# Reshaping a minibinder against a helix-turn-helix regulator

A methionine, flanked by leucines and alanines, sat in the middle of the helical site on this target, a helix-turn-helix transcriptional regulator from Eubacteriales. All structures and binding outcomes here were computed rather than measured.

Target sequence: MQSYERKQGRQMPQFVQTEQQRELIESLVRELPLYRKKMHMSQAELGDAIGKSRQKISEMERGAAPLGWDTYLAILMVLGAHGVLEPRGRDAERLAATGKLIGGRIRL

Starting 81-residue minibinder: MLKALKVLYEKAAPEFKPIIKKLIEAFENGPSPDPGDLDVDFDEIDRMLEEIGPTKEGIIKLAIRLLLEYIREAKEAKAAQ

Structure prediction before any mutation:
């Protein structure tokens, strides 16, 4: 009887958050109010840009809501579009680390 | 993701707009919002990105590459099932 020893299978194969993913996401959302201020956006306006309610943005900034890669990447695109991500330094390192985690999971 | 791509389309330098438009169209015309179901020509988009070359919008180029990798991973995972 092998089935009782297995964890329940996931029905969502496209995205599984690891600890490294979580750390990247948390580091970004910790700075999100500063980026938002630089863009001159309210929480409602940022939510509108990425398809989330103001309440969801507030929850994300407090660390109360989990984020998937799709939401994380959407935020990065909006930040990049407004020119508030630095081309070198920690912002660039965060993006590079994101790429390694996504790409590393699809390498055999 | 579609709304963020439209924001990017509005603000990105002209050389990125054809690429972003292809991604917007893939999401709008796809059978579902599932990235594993998107119809994306990765070789074409990679070629278009390479032709842009170095740019002061390097963060935008990298963000697009990250999105492509995310879509590619989702499609490969689905195909392996």
């Amino acid at each position: 009887m092998q089935s009782y020893e297995r964890k329940q299978g996931r029905q969502m194969p496209q995205f599984v958050q690891t600890e490294q993913q979580r750390e990247l996401i948390e580091s970004l959302v910790r700075e999100l109010p500063l980026y938002r201020k630089k863009m001159h956006m309210s929480q409602a306006e940022l939510g509108d840009a990425i398809g989330k309610s103001r309440q969801k943005i507030s929850e994300m900034e407090r660390g109360a809501a989990p984020l998937g890669w799709d939401t994380y990447l959407a935020i990065l695109m909006v930040l990049g579009a407004h020119g508030v991500l630095e081309p070198r330094g920690r912002d660039a390192e965060r993006l590079a680390a994101t790429g390694k985690l996504i790409g590393g999971r699809i390498r055999l | 993701m579609l709304k963020a791509l439209k924001v990017l389309y509005e603000k990105a330098a002209p050389e990125f707009k054809p690429i972003i438009k292809k991604l917007i169209e893939a999401f709008e015309n796809g059978p579902s919002p599932d990235p594993g179901d998107l119809d994306v020509d990765f070789d074409e988009i990679d070629r278009m990105l390479e032709e842009i070359g170095p740019t002061k919008e390097g963060i935008i180029k990298l963000a697009i590459r990250l999105l492509l990798e995310y879509i590619r991973e989702a499609k490969e995972a689905k195909a392996a099932q």

The binder's M1, L5, L8 and L67 gathered around that methionine, M77. In binder helix 1, K3 formed a salt bridge with target D48, while binder helix 4 ran from target L85 past L95 to I102. Each mutant was built on, and compared with, the best design so far, the incumbent.

## M1W and L5A

Together, M1W and L5A were predicted to be severely damaging. The binder's N-terminal M1 had rested on target D70, L73, A74 and M77, and its L5 on M77; the mutant could not be placed reliably. Either a bulky indole or the loss of leucine packing could have been responsible.

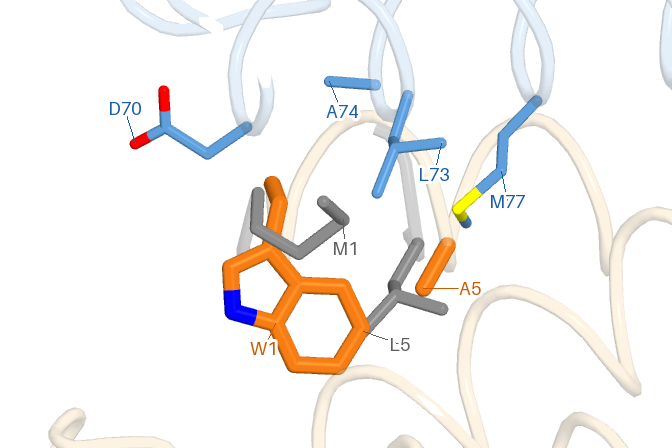
M1W and L5A beside target D70, L73, A74 and M77, with old side chains gray, new ones orange and target residues blue. The close-ups each come from a single predicted structure, whose polar contacts are dashed; the text goes by what most predictions agree on, which may be fewer bonds.

## E50D and L62E

The E50D, L62E mutant was superior by the score and became the incumbent. Binder position 50, in helix 3, made no lasting target contact either way. In helix 4, glutamate lay against target L95 as leucine had, presumably through its methylenes, and binder Y70 gained contact with target I102.

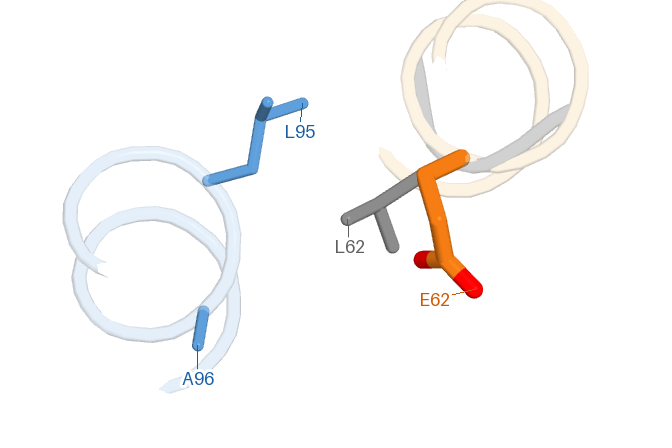
L62E with target L95 and A96.

## L5M and L67F

With L5M and L67F, the modelled interaction got much weaker. Both binder leucines had leaned on target M77, from helices 1 and 4, and no dependable arrangement emerged without them. A flexible thioether or a broad ring may have fitted that shared space poorly.

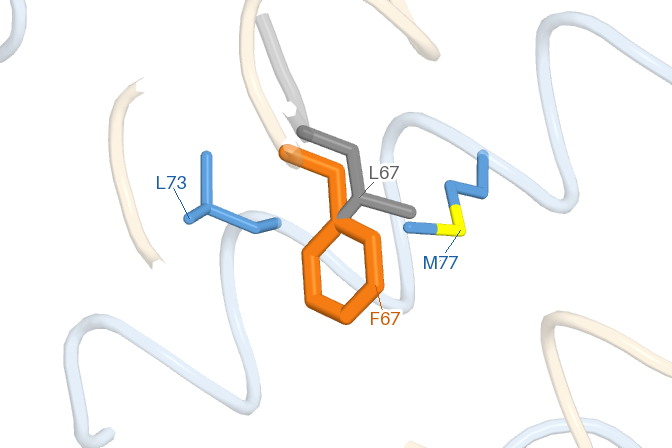
L67F with target L73 and M77.

## Y70K

Y70K alone had a strongly negative predicted effect. The helix 4 tyrosine had spanned target W69, D70, L73 and I102, whereas lysine retained only W69 and I102. Binder L66 also traded target L95 for I102, which binder E73 lost. A slender, charged chain apparently could not replace the aromatic surface.

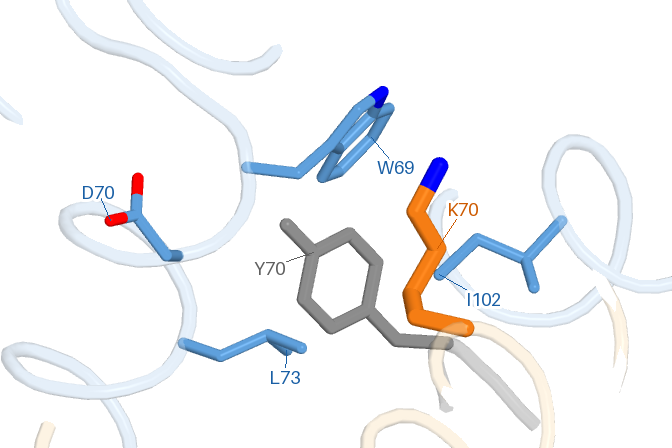
Y70K among target W69, D70, L73 and I102.

## K3I and I60D

Combining K3I with I60D gave a far inferior mutant by the score. In the incumbent, binder K3 had only grazed target D48 through G51, while I60, in helix 4, had covered target G80. The mutant's placement was uncertain; burying aspartate's charge was one plausible cost.

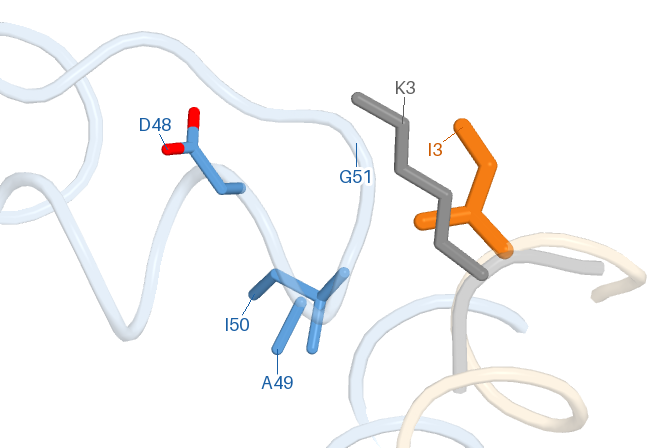
K3I beside target D48, A49, I50 and G51.

## L8F

The helix 1 change L8F was predicted to be highly damaging. Phenylalanine met target M77 and A81 just as leucine had, so the contacts did not explain the result. The rigid ring may simply have had the wrong shape.

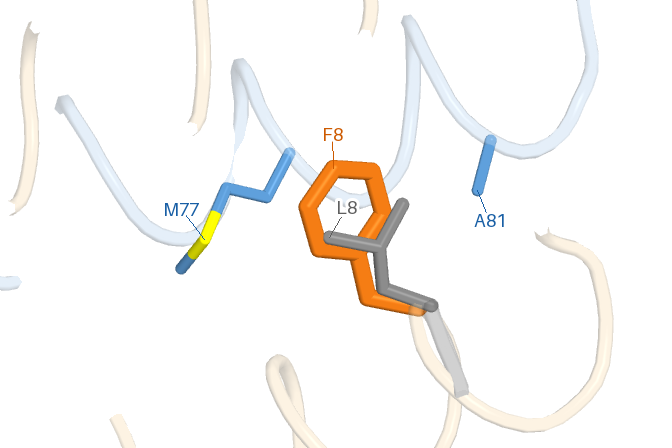
L8F with target M77 and A81.

## L5S and L67I

L5S with L67I made the modelled interaction much weaker. The binder's serine only brushed target M77, where leucine had packed, although I67 kept that contact and binder A4 gained it. Thinner nonpolar cover seemed a likely cause, but the changes were not separated.

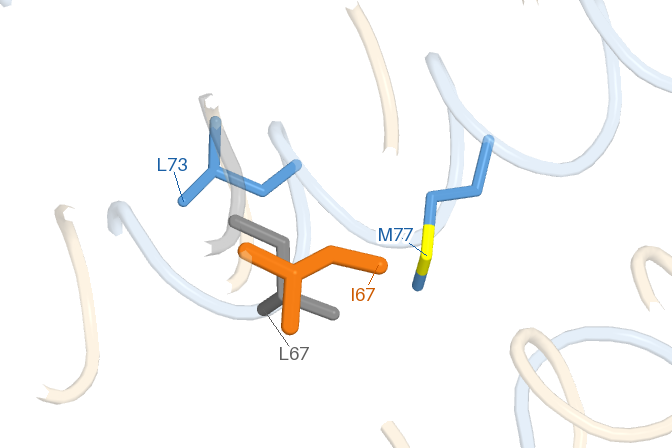
L67I with target L73 and M77.

## L5I and E69Q

The predicted effect of L5I plus E69Q was negative. Binder position 5 still met target M77, and position 69, in helix 4, still met target I102. However, binder M1 lost target L73 and binder Y70 lost I102, suggesting that even conservative changes could shift neighbouring packing.

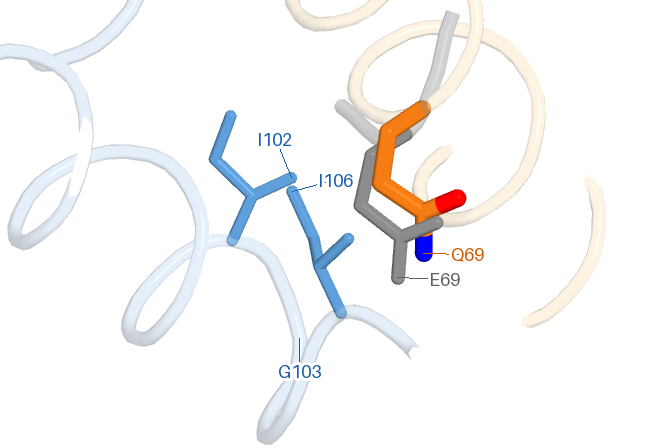
E69Q near target I102, G103 and I106.

## I59V and E73S

I59V with E73S was predicted to be advantageous, and both helix 4 changes were carried forward. Valine kept target L85 and P87 while giving up E86 and L95. Serine replaced glutamate's packing against target I102 and G103 with a hydrogen bond to the I102 backbone. Either change could have supplied the gain.

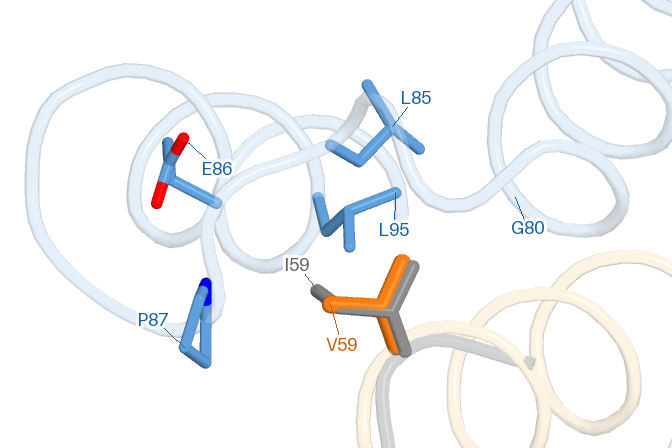
I59V among target L85, E86, P87 and L95.

## I60R and E76Q

By the score, the I60R, E76Q mutant was far inferior. Where isoleucine had rested on target G80, arginine hydrogen-bonded to the G80 and A81 backbones and lay against A81. Binder position 76 merely skimmed target I106 instead of R107. Binder M1 lost target L73 and A74, which perhaps outweighed the new bonds.

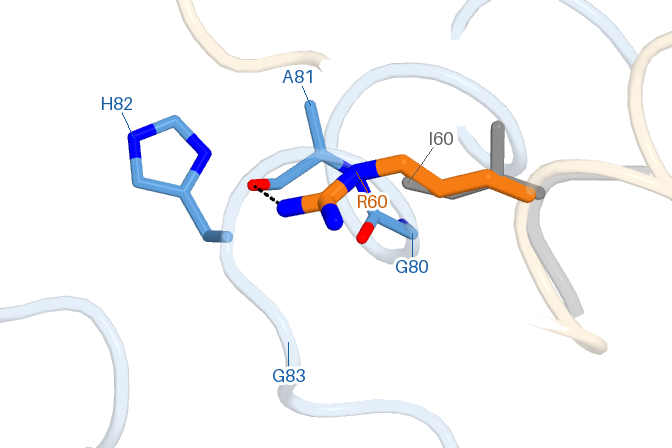
I60R beside target G80, A81 and H82.

## L8I

The modelled interaction got much weaker with L8I. In this incumbent, binder L8 had contacted only target A81; isoleucine added M77, and binder I60 also reached A81. These gains did not account for the loss, although β-branching may have suited helix 1 poorly.

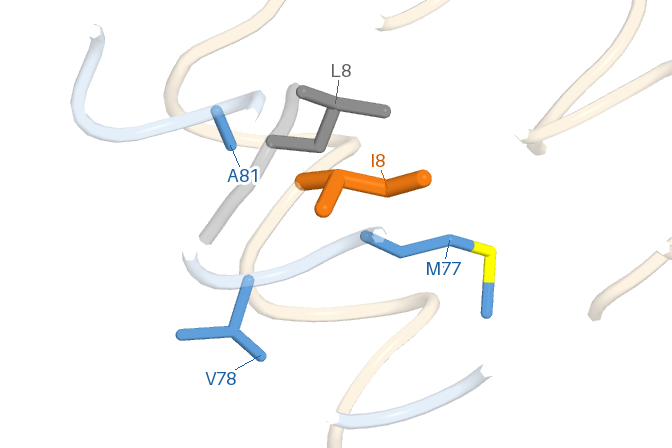
L8I with target M77, V78 and A81.

## L8F in the V59, S73 background

Repeated on the newer incumbent, L8F again had a strongly negative predicted effect. The ring kept target A81 and added M77. As with isoleucine, the fit of leucine's particular shape seemed to matter more than an extra contact.

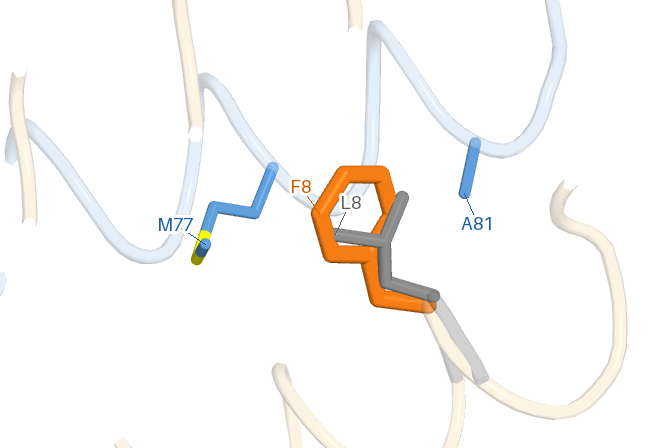
L8F beside target M77 and A81.

## V59F and A63F

The helix 4 pair V59F and A63F was predicted to be damaging. F59 kept target L85 and exchanged P87 for G80 and L95. F63 pressed against target L73 and M77, where alanine had scarcely reached M77. Binder M1, I60 and L67 lost target A74, G80 and M77 respectively, as though the rings had displaced their neighbours.

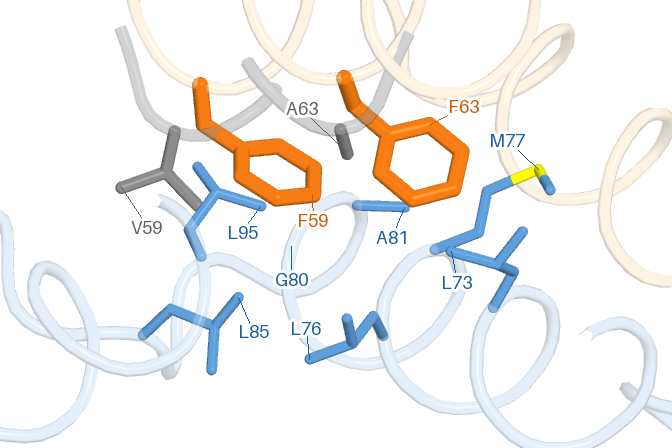
V59F and A63F among target L73, M77, G80, L85 and L95.

## L8F and A77Q

Paired with A77Q, L8F was inferior by the score. Phenylalanine again added target M77 to A81, while binder position 77, in helix 4, went from grazing target R105 to grazing F15. The loss was smaller than with L8F alone, so glutamine may have compensated, though its faint contact did not show how.

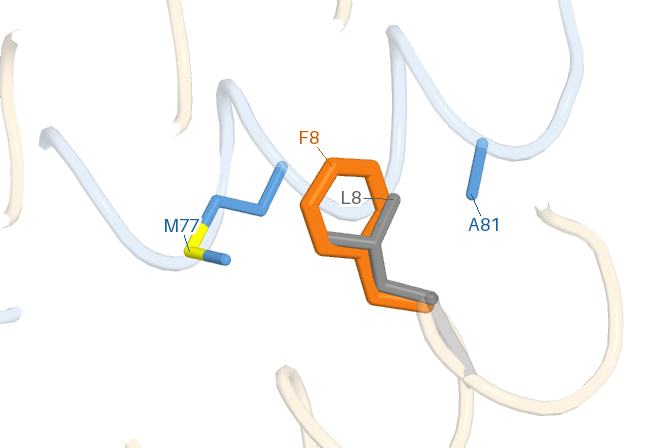
L8F against target M77 and A81.

## V59F

On its own, V59F weakened the modelled interaction. The ring retained valine's partners, target L85 and P87, and added E86, D91, A92 and L95. Wider reach brought no benefit, perhaps because this target loop accommodated a compact side chain more comfortably.

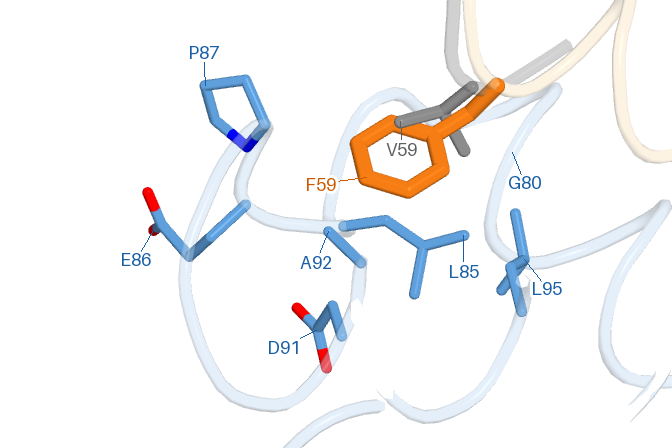
V59F among target L85, E86, P87, D91, A92 and L95.

## M1F and K11G

M1F together with K11G was predicted to be severely damaging. Binder M1 had covered target D70, L73 and A74, and K11 had lain along target A81 and H82. No convincing complex formed in the model. Glycine could have loosened helix 1, or the ring could have fitted badly.

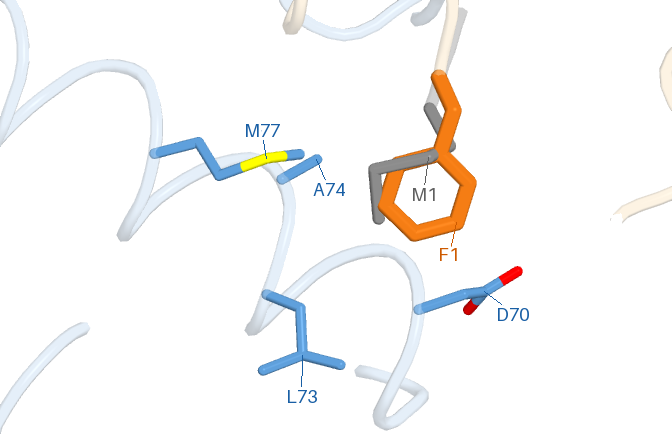
M1F with target D70, L73, A74 and M77.

## A4I and Y70K

For A4I with Y70K, the predicted effect was strongly negative. Binder A4 had nestled against target A74, with a backbone hydrogen bond to A49, and binder Y70 had bridged target W69, D70, L73 and I102. The mutant had no trustworthy placement. Lysine had already fared badly alone, and isoleucine may have crowded the close backbone approach.

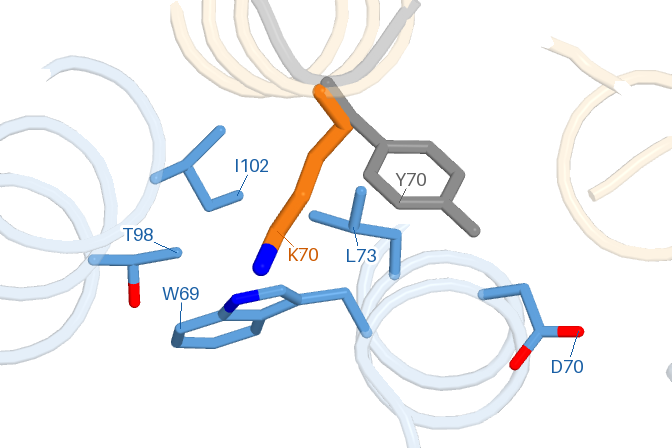
Y70K laid onto the earlier design's pose, with target W69, D70, L73, T98 and I102.

## E62L

The reversion E62L was inferior by the score. Leucine kept target L95 and added L108, while binder L66 gained target I106 and binder M1 lost target D70. This isolated a preference for glutamate, possibly because its charged tip suited a partly exposed position.

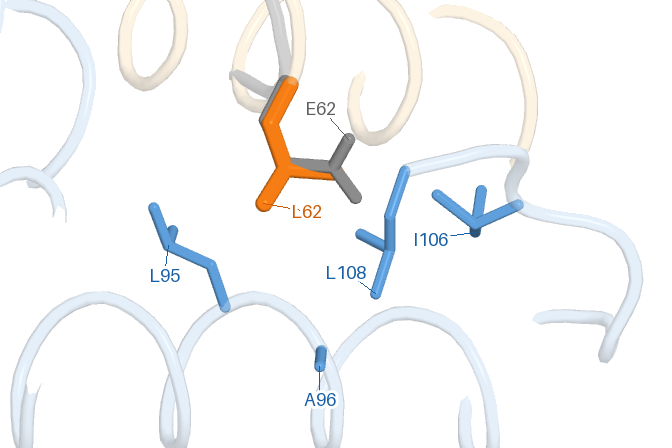
E62L near target L95, A96, I106 and L108.

## A63L

With A63L, the modelled interaction got stronger, and the change was kept. Alanine had hardly touched target M77, whereas leucine reached from helix 4 to target L76, M77, L85 and L95. It appeared to fill a hydrophobic hollow without costing its neighbours any contacts.

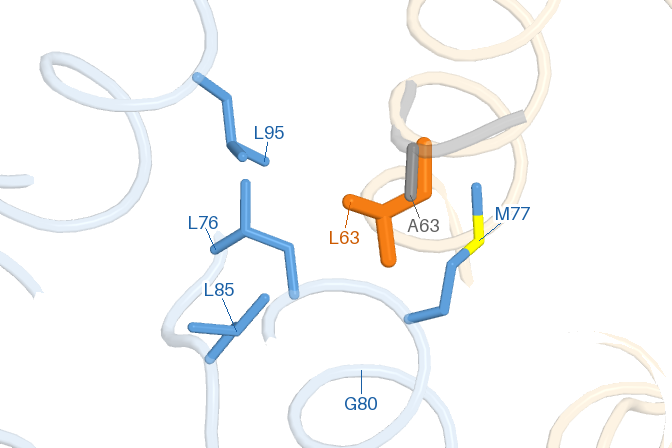
A63L among target L76, M77, G80, L85 and L95.

## The design with E50D, I59V, L62E, A63L and E73S

This last incumbent was the best overall, far superior to the start by the score, and its interface was confidently predicted.

Final sequence: MLKALKVLYEKAAPEFKPIIKKLIEAFENGPSPDPGDLDVDFDEIDRMLDEIGPTKEGVIKELIRLLLEYIRSAKEAKAAQ

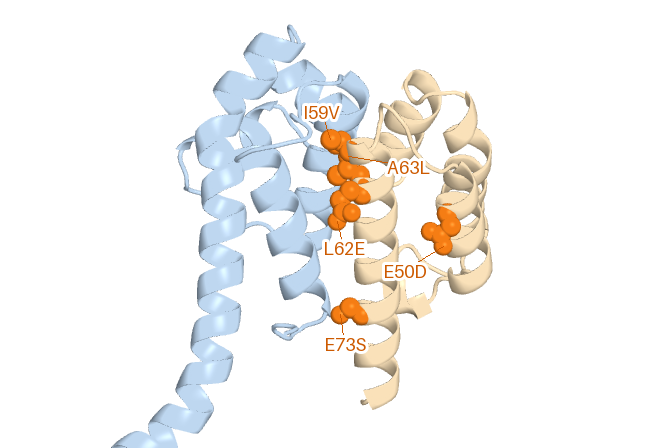
The whole final complex, with the target pale blue, the binder pale orange and side chains differing from the start as orange spheres.

## What this target wanted

The predictions favored aliphatic packing around target M77 and L95, supplied by binder L63, L66 and L67, with aromatic Y70 spanning target W69 and I102. Elsewhere on helix 4, they preferred valine to phenylalanine at 59 and glutamate to leucine at 62. Binder I60 covered target G80, and S73 bonded to the target's I102 backbone, though neither was tested alone. Helix 1 did best with leucine at 8, and paired changes suggested keeping M1, a small A4, L5 and K11.

The predictions argued against lysine at binder position 70, phenylalanine or isoleucine at 8 and, less certainly, charge at 60. Added bulk was favored only where leucine, at binder position 63, seemed to find room waiting for it.